Client: The target is an archaeal MobA-like NTP transferase domain-containing protein.

Target sequence: MPNMVQAVVLAGGASRRLGQPKALLPMLGGTTLSVIVERMVKFGIETVVVIHPDLAEATDGLPCPVVINPRPDDGRTGSLHLGLTHLTSPSTDVLVCPVDRPGWDKAVLERLLAAPGEAVVPVHDGRAGHPLLVRGQALSRLAALDADAPLREALVKRTKVEVDAPFLHVNLDRPDDLAAIPALAAWLGRGENP

Starting binder: MSLEEEIRELIREYIEEAEAEIKSGGDPAEAIAENAYAVFFAGKILDYRADDPEKARRAVRYLFRLLREARRERRRK

The predicted pose of the binder on its target:
């Protein structure tokens, strides 16, 4: 097979300060996590989910491999490394997808994948978001980081791609962020309900 | 039906849909690529869930539901 697009979904938070862990927030008849995974699968992207041990049962039946991170507090880079070891040869385009930033769609992914450069991020209204696309030397540097080093240390040069994603900046982290969910979900579902 | 039989049936049905699309004038390369992804993704789930056939069954059923939805969406113009 030629190089395939791959994705690591980072779902390491188990905090219930939002009423439920961020990965399990209800969305479009499923959860934040299942919505992200469904989009990756439908777009033909090899996907692995890295999940907090306390959330493992909630991932039963997801249509992709799920890796339990035994040390979720050791840092996001360590979680990414664990996901990378469960992908087929990570010498391809890799999307890094935090579960708390679901505000993107197929069009965003298409723009990222079409863009040049070793690290590509989407931008809307002047703000960069996720997913993060890495390839080549940026991917090699990410794989070589210390597990406790910030991911940004591997991102020497980022290509910014303008996208039409009004909820790109939504980060589901605090109770106040939940107010965005109804509009975000409606936006995500707009192409499915004519 | 055993897990192996059910998964074999899901794969066969998916491939038969691709064959029907080719006979109707669909792009053979696209259909073959879609089949390759389906077999590859199913294999990754089966390897990952080798320890639990019922979780594997649920995950593979879900996978094929999504793959069929995606194929139908791509064929709509």
């Amino acid at each position: 097979m030629p190089n395939m697009v791959q994705a690591v979904v980072l779902a390491g938070g188990a905090s219930r300060r939002l009423g439920q862990p961020k990965a399990l927030l209800p969305m479009l008849g499923g959860t934040t996590l299942s919505v992200i995974v469904e989009r990756m699968v439908k777009f033909g992207i090899e996907t692995v989910v890295v999940i907090h041990p306390d959330l493992a049962e909630a991932t039963d039946g997801l249509p992709c491999p799920v890796v339990i991170n035994p040390r979720p507090d050791d840092g996001r880079t360590g979680s990414l490394h664990l996901g990378l070891t469960h992908l087929t040869s990570p010498s391809t385009d890799v999307l890094v997808c935090p579960v708390d930033r679901p505000g993107w769609d197929k069009a965003v992914l298409e723009r990222l994948l079409a863009a040049p450069g070793e690290a590509v991020v989407p931008v809307h209204d002047g703000r960069a978001g996720h997913p993060l696309l890495v390839r080549g030397q940026a991917l090699s540097r990410l794989a070589a980081l210390d597990a406790d080093a910030p991911l940004r240390e591997a991102l020497v040069k980022r290509t910014k791609v303008e996208v039409d994603a009004p909820f790109l900046h939504v980060n589901l982290d605090r109770p106040d962020d939940l107010a965005a969910i109804p509009a975000l979900a409606a936006w995500l579902g707009r192409g499915e309900n004519p | 039906m055993s897990l192996e039989e059910e998964i074999r049936e899901l794969i066969r049905e998916y491939i038969e849909e691709a064959e029907a699309e080719i006979k109707s004038g669909g792009d053979p390369a696209e259909a073959i690529a879609e089949n390759a992804y389906a077999v590859f993704f199913a294999g990754k789930i089966l390897d990952y869930r080798a320890d639990d056939p019922e979780k594997a069954r649920r995950a593979v059923r879900y996978l094929f539901r999504l793959l069929r939805e995606a194929r139908r969406e791509r064929r709509r113009k």

Consultant: All structures and outcomes here are computed predictions, not laboratory measurements.

Client: Binder Lys44 forms a salt bridge with target Glu46 and touches Pro65, while binder Leu66 sits against target Glu38, Val41, Lys42 and Pro63. How does Lys44Asn + Leu66Ile look for binding?

Consultant: Poor; predicted binding deteriorates, so the starting design remains the parent. No reliable binding arrangement emerges. Asparagine removes the charge, and isoleucine, branched near the backbone, may fit less comfortably, but either mutation could be responsible.

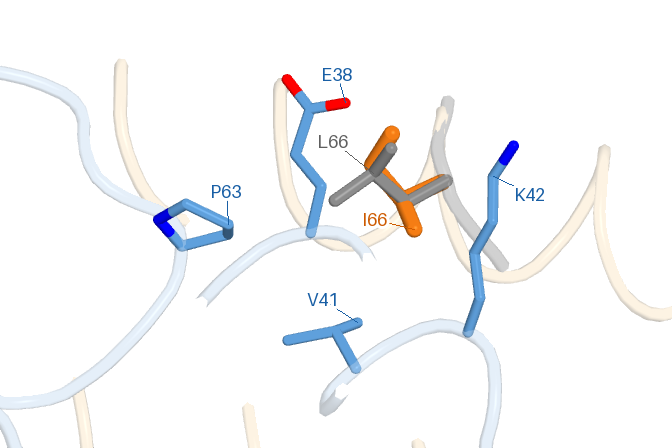
Leu66Ile with target Glu38, Val41, Lys42 and Pro63, showing the old side chain in gray, the new in orange and target residues in blue. Throughout, dashed lines are the polar contacts of just the one model drawn; the description keeps to bonds found in a majority of the models.

Client: Lys55, on the binder's third helix with Leu66, pairs with target Asp60. Is Lys55Ala + Leu66Phe predicted to improve on the parent?

Consultant: No, a large step backward, and the binder's placement becomes uncertain. Alanine cannot keep the salt bridge, and phenylalanine may be too bulky for the leucine's space.

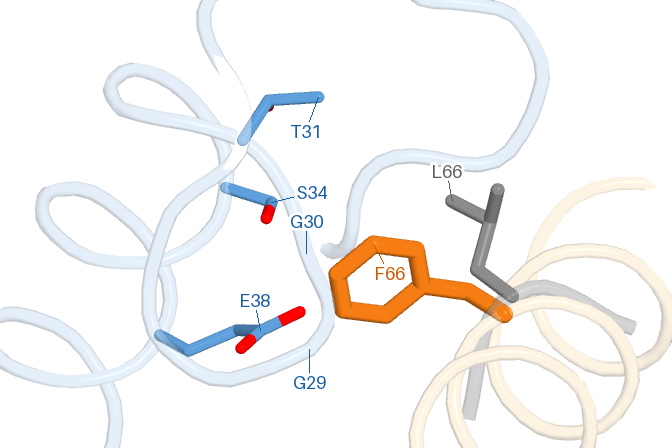
Leu66Phe with target Thr31, Ser34 and Glu38, the parent overlaid on the variant.

Client: Binder Tyr48 rests on target Pro65 and Val66, hydrogen-bonding to the latter's backbone, and binder Glu73 pairs with target Lys42. Is the effect of Tyr48Lys + Glu73Ala on affinity positive, negative or null?

Consultant: Strongly negative, as predicted, with no dependable contacts to describe. Giving up an aromatic ring and a salt bridge probably loosens two separate parts of the interface.

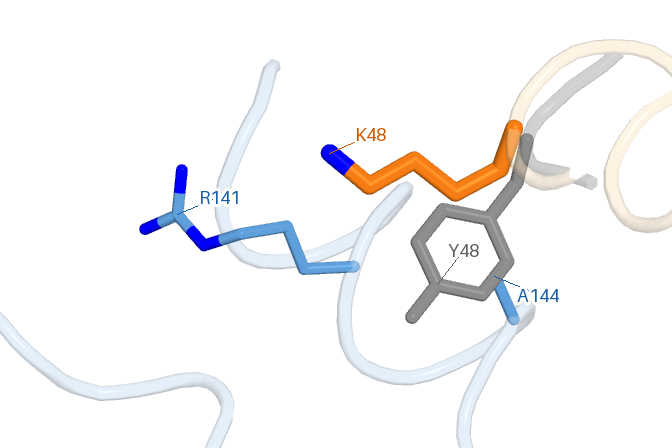
Tyr48Lys with target Arg141 and Ala144, the parent overlaid on the variant.

Client: Binder Tyr37 touches target Met4, and binder Ala70 lies against target Lys42. Is Tyr37Ile + Ala70Gln harmful or helpful?

Consultant: Very harmful, apparently: the prediction no longer settles on a clear complex. Isoleucine lacks the ring's reach, and glutamine may crowd a spot that suits alanine.

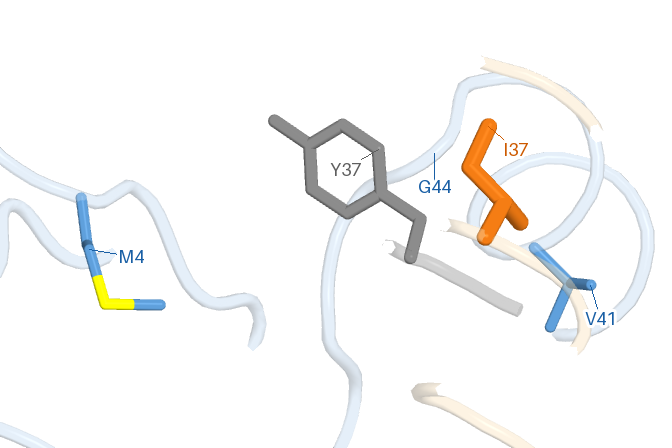
Tyr37Ile with target Met4, Val41 and Gly44.

Client: On the binder's second helix, Phe40 contacts target Met4 and Glu46, and Phe41 contacts target Gly44 and Glu46. Would you estimate that Phe40Arg + Phe41Leu strengthens, weakens or preserves binding?

Consultant: Strengthens, by this prediction, and the variant becomes the parent. Both new side chains touch target Glu46, with Arg40 forming a salt bridge. Binder Tyr37 also gains a hydrogen bond to the target's Val41 backbone, and binder Lys44 gains one to target Thr88. An acidic neighbor plausibly suits arginine better than phenylalanine, though leucine's contribution cannot be separated out.

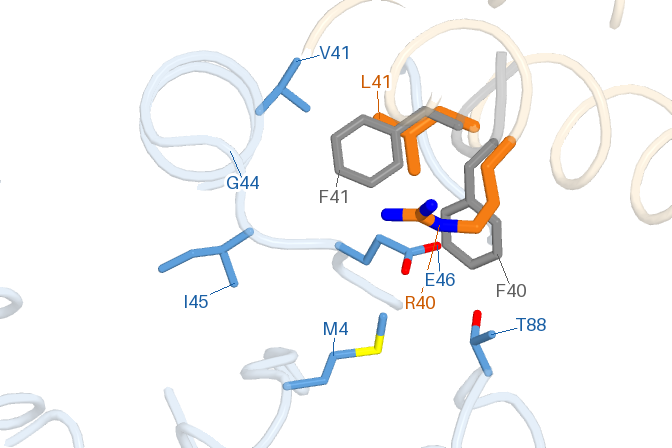
Phe40Arg + Phe41Leu with target Met4, Val41, Gly44, Glu46 and Thr88.

Client: Binder Glu73 still pairs with target Lys42, while binder Arg76 has no consistent partner on the target. How does Glu73Asn + Arg76Lys look?

Consultant: Poor; modelled binding deteriorates sharply, leaving the arrangement unresolved. Losing the negative charge opposite Lys42 seems the likelier cause, since Arg76Lys is conservative, but neither mutation appears alone.

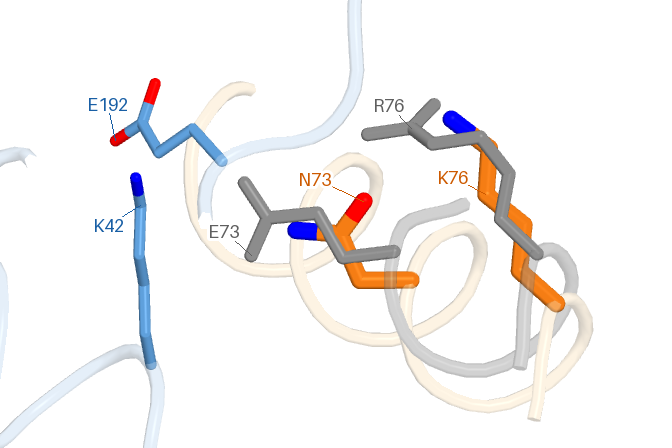
Glu73Asn + Arg76Lys with target Lys42 and Glu192.

Client: Binder Lys44 now contacts target Pro65 and Thr88. Binder Tyr62 lies against target Glu38 and Pro63, hydrogen-bonding to the glutamate. Is Lys44Leu + Tyr62Leu a predicted improvement?

Consultant: No, a major step backward, without a trustworthy placement. Leucine is hydrophobic and can supply neither hydrogen bond, which suggests that packing alone is insufficient at one or both positions.

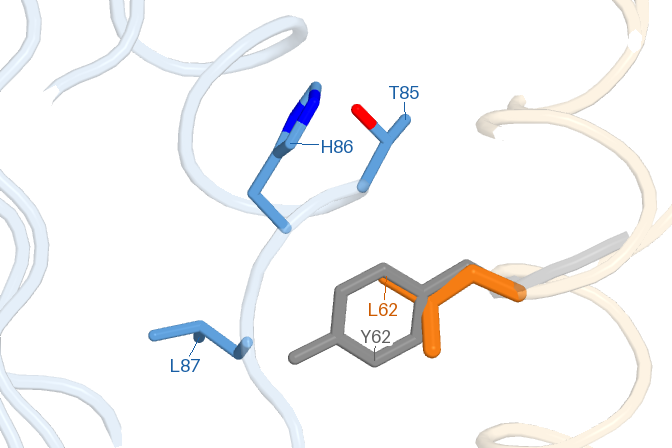
Tyr62Leu with target Thr85, His86 and Leu87, the parent overlaid on the variant.

Client: Lys44Arg + Leu66Arg changes that same lysine and the binder leucine beside target Val41 and Lys42. Is the effect positive, negative or null?

Consultant: Strongly negative for predicted affinity, and the new contacts are uncertain. Position 44 keeps its charge, so suspicion falls more on position 66, where arginine would bring a positive charge into hydrophobic packing beside a target lysine.

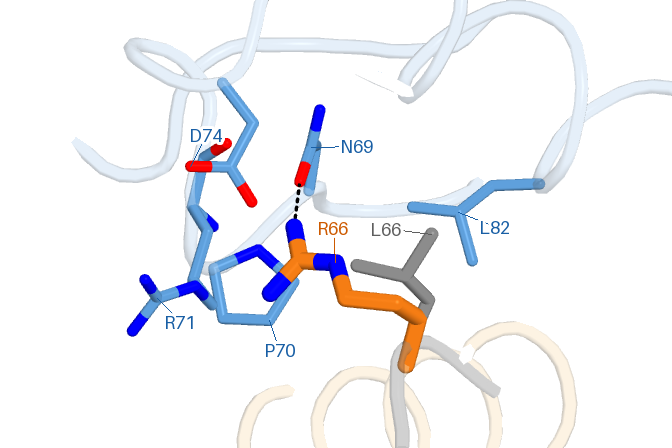
Leu66Arg with target Asn69, Arg71, Asp74 and Leu82, the parent overlaid on the variant.

Client: Is Lys44Val + Ala70Leu harmful or helpful? The binder's lysine reaches target Pro65 and Thr88, and its alanine touches target Lys42.

Consultant: Very harmful, according to the prediction, which finds no convincing fit. Valine cannot hydrogen-bond to Thr88 and is less favorable in helices, while leucine may be too large at position 70.

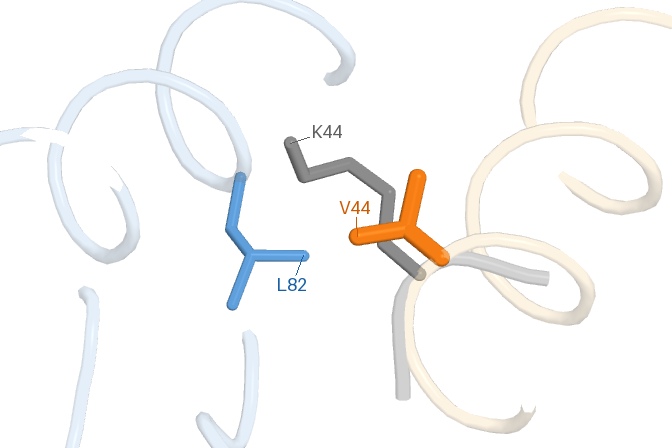
Lys44Val with target Leu82, the parent overlaid on the variant.

Client: Binder Ile45 covers target Pro63 and Cys64, whereas binder Leu67 only grazes target Val41. Does Ile45Glu + Leu67Met strengthen, weaken or preserve binding?

Consultant: Weakens it greatly, by this computed estimate, with no well-defined complex. Pressing a carboxylate against a largely nonpolar patch probably costs more than the mild exchange of leucine for methionine.

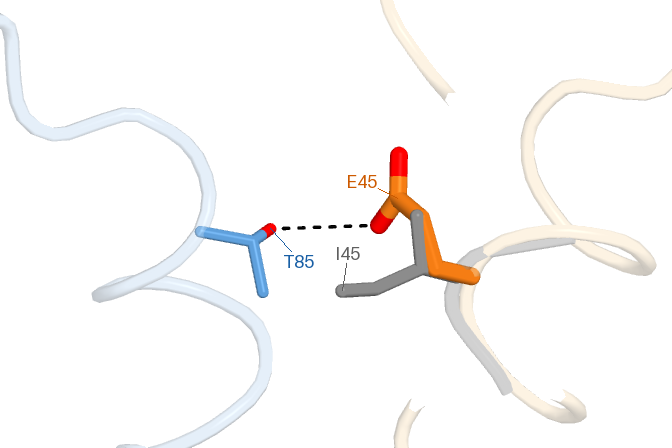
Ile45Glu with target Thr85, the parent overlaid on the variant.

Client: Binder Tyr48 and Tyr62 hydrogen-bond to the target's Val66 backbone and Glu38, respectively. How does Tyr48Phe + Tyr62His look?

Consultant: Poor; expected binding falls steeply, and the binder's position is in doubt. Both replacements keep a ring, but phenylalanine lacks the hydroxyl and histidine is shorter. Tyrosine's full reach may matter at either site.

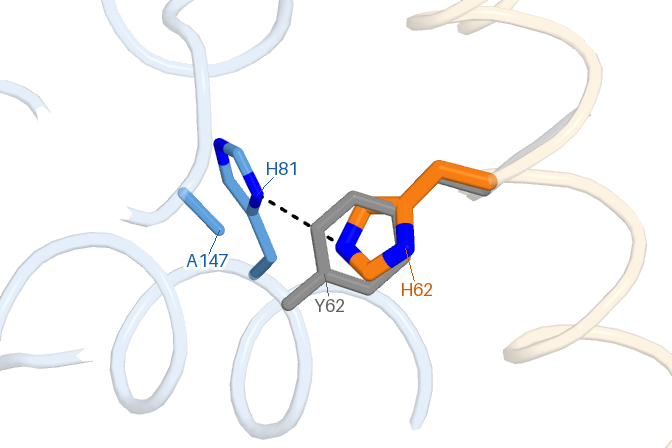
Tyr62His with target His81 and Ala147, the parent overlaid on the variant.

Client: Binder Arg49 hydrogen-bonds to the target's Thr59 backbone, and binder Arg74 just brushes target Lys42. Is Arg49Thr + Arg74Tyr predicted to improve on the parent?

Consultant: No, a long step backward, with no reliable interface. Threonine is probably too short to reach that backbone. The slight contact at position 74 says little about tyrosine's part.

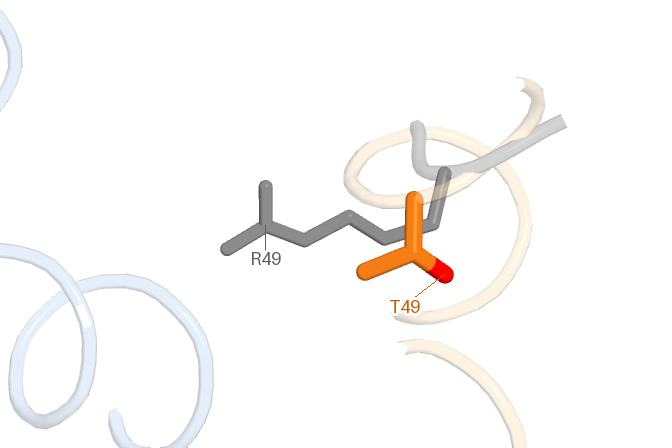
Arg49Thr with the parent overlaid on the variant and no target residue near enough to draw.

Client: Binder Leu41 touches target Glu46, and binder Leu63 touches the target's Pro63. Is the effect of Leu41Phe + Leu63Pro positive, negative or null?

Consultant: Strongly negative in the prediction, which cannot place the binder with confidence. Phenylalanine merely restores the starting residue, so the likelier culprit is proline, which lacks a backbone hydrogen-bond donor and could disrupt the third helix.

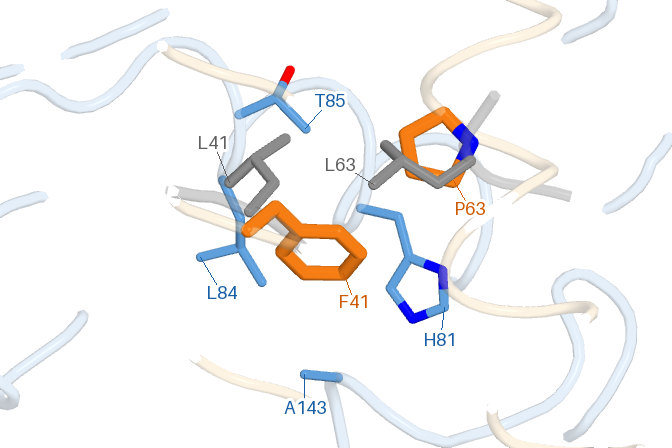
Leu41Phe + Leu63Pro with target His81, Leu84, Thr85 and Ala143, the parent overlaid on the variant.

Client: Binder Arg49 reaches the target's Thr59 backbone, and binder Lys55 forms a salt bridge with target Asp60. Does Arg49Lys + Lys55Asn strengthen, weaken or preserve binding?

Consultant: Strengthens it greatly, by this prediction, and both mutations pass into the parent. Lys49 hydrogen-bonds to the backbone of target Leu62, and Asn55 to that of target Gly61 while still touching Asp60. Binder Tyr48 trades target Val66 for packing and a hydrogen bond with His86. A better fit to the loop's backbone may outweigh the apparent costs: the Lys55 salt bridge disappears, binder Leu66 leaves target Pro63, and binder Asp52 approaches the like-charged Asp60. The credit belongs to the pair.

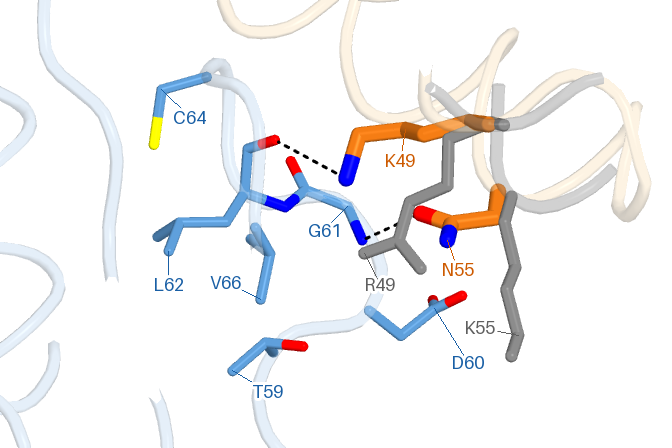
Arg49Lys + Lys55Asn with target Thr59, Asp60, Gly61 and Leu62.

Client: In this parent, binder Tyr37 hydrogen-bonds to the target's Val41 backbone and rests on Gly44, while binder Arg58 pairs with target Asp60. Is Tyr37Asp + Arg58Glu harmful or helpful?

Consultant: Very harmful, apparently, and the modelled contacts become unreliable. Aspartate cannot reproduce the tyrosine's reach, and glutamate would turn attraction to Asp60 into repulsion. Both could contribute.

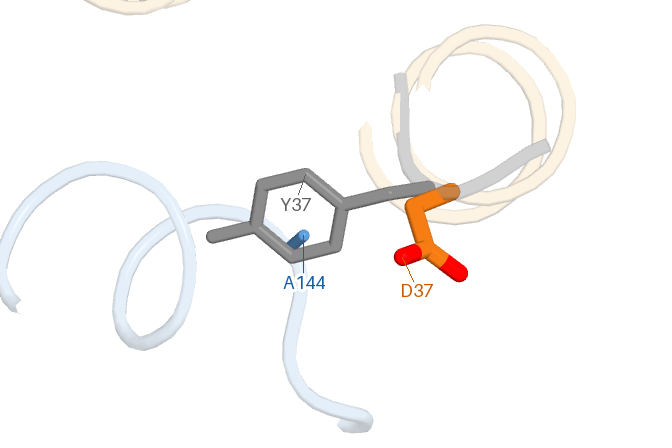
Tyr37Asp with target Ala144, the parent overlaid on the variant.

Client: Arg58Asn + Tyr62Met changes that same arginine and the binder tyrosine against target Glu38 and Pro63. How does it look?

Consultant: Poor; predicted binding deteriorates severely, with no settled arrangement. The likely losses are the salt bridge to Asp60 and the hydrogen bond to Glu38, in unknown proportions.

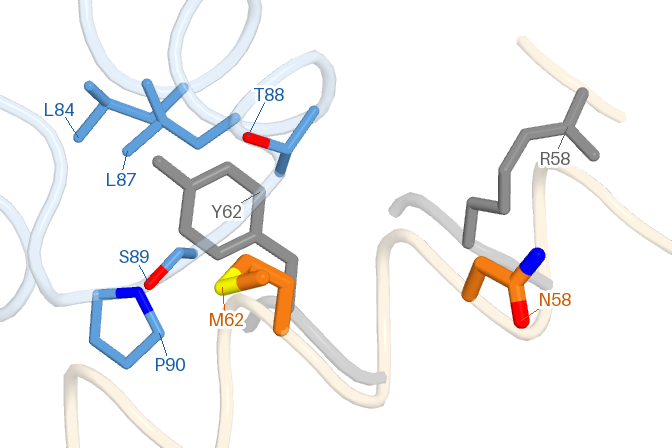
Arg58Asn + Tyr62Met with target Leu84, Leu87, Thr88 and Pro90, the parent overlaid on the variant.

Client: Which variant ranks highest overall?

Consultant: The one carrying Phe40Arg + Phe41Leu + Arg49Lys + Lys55Asn. It ranks far above the start and has a confidently predicted interface.

Its sequence: MSLEEEIRELIREYIEEAEAEIKSGGDPAEAIAENAYAVRLAGKILDYKADDPENARRAVRYLFRLLREARRERRRK

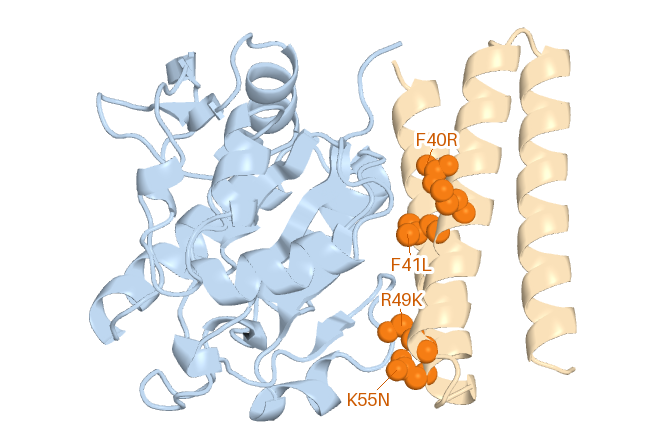
The whole final complex, with the target pale blue, the binder pale orange and side chains that differ from the start as orange spheres.

Client: What does this target want from a binder?

Consultant: The predictions favor two helices that combine hydrophobic packing with matched charges. Binder Ile45 covers target Pro63 and Cys64, binder Leu41 and Leu66 meet target Val41, and the binder's small Ala70 fits against target Lys42. Around them, binder Arg40 and Arg58 pair with target Glu46 and Asp60, respectively, while binder Glu69 and Glu73 share target Lys42.

They also favor side chains of suitable length for hydrogen bonding. Binder tyrosines at 37, 48 and 62 reach the target's Val41 backbone, His86 and Glu38. Binder Lys44 reaches target Thr88, and binder Lys49 and Asn55 engage the target's loop backbone at Leu62 and Gly61.

They argue against replacing those tyrosines, putting charge at binder positions 45 or 66, adding bulk at 66 or 70, placing short residues at 44 or 49, removing the charges at 58 or 73, and introducing proline mid-helix. Because every variant changes two residues, each single-position preference remains an inference.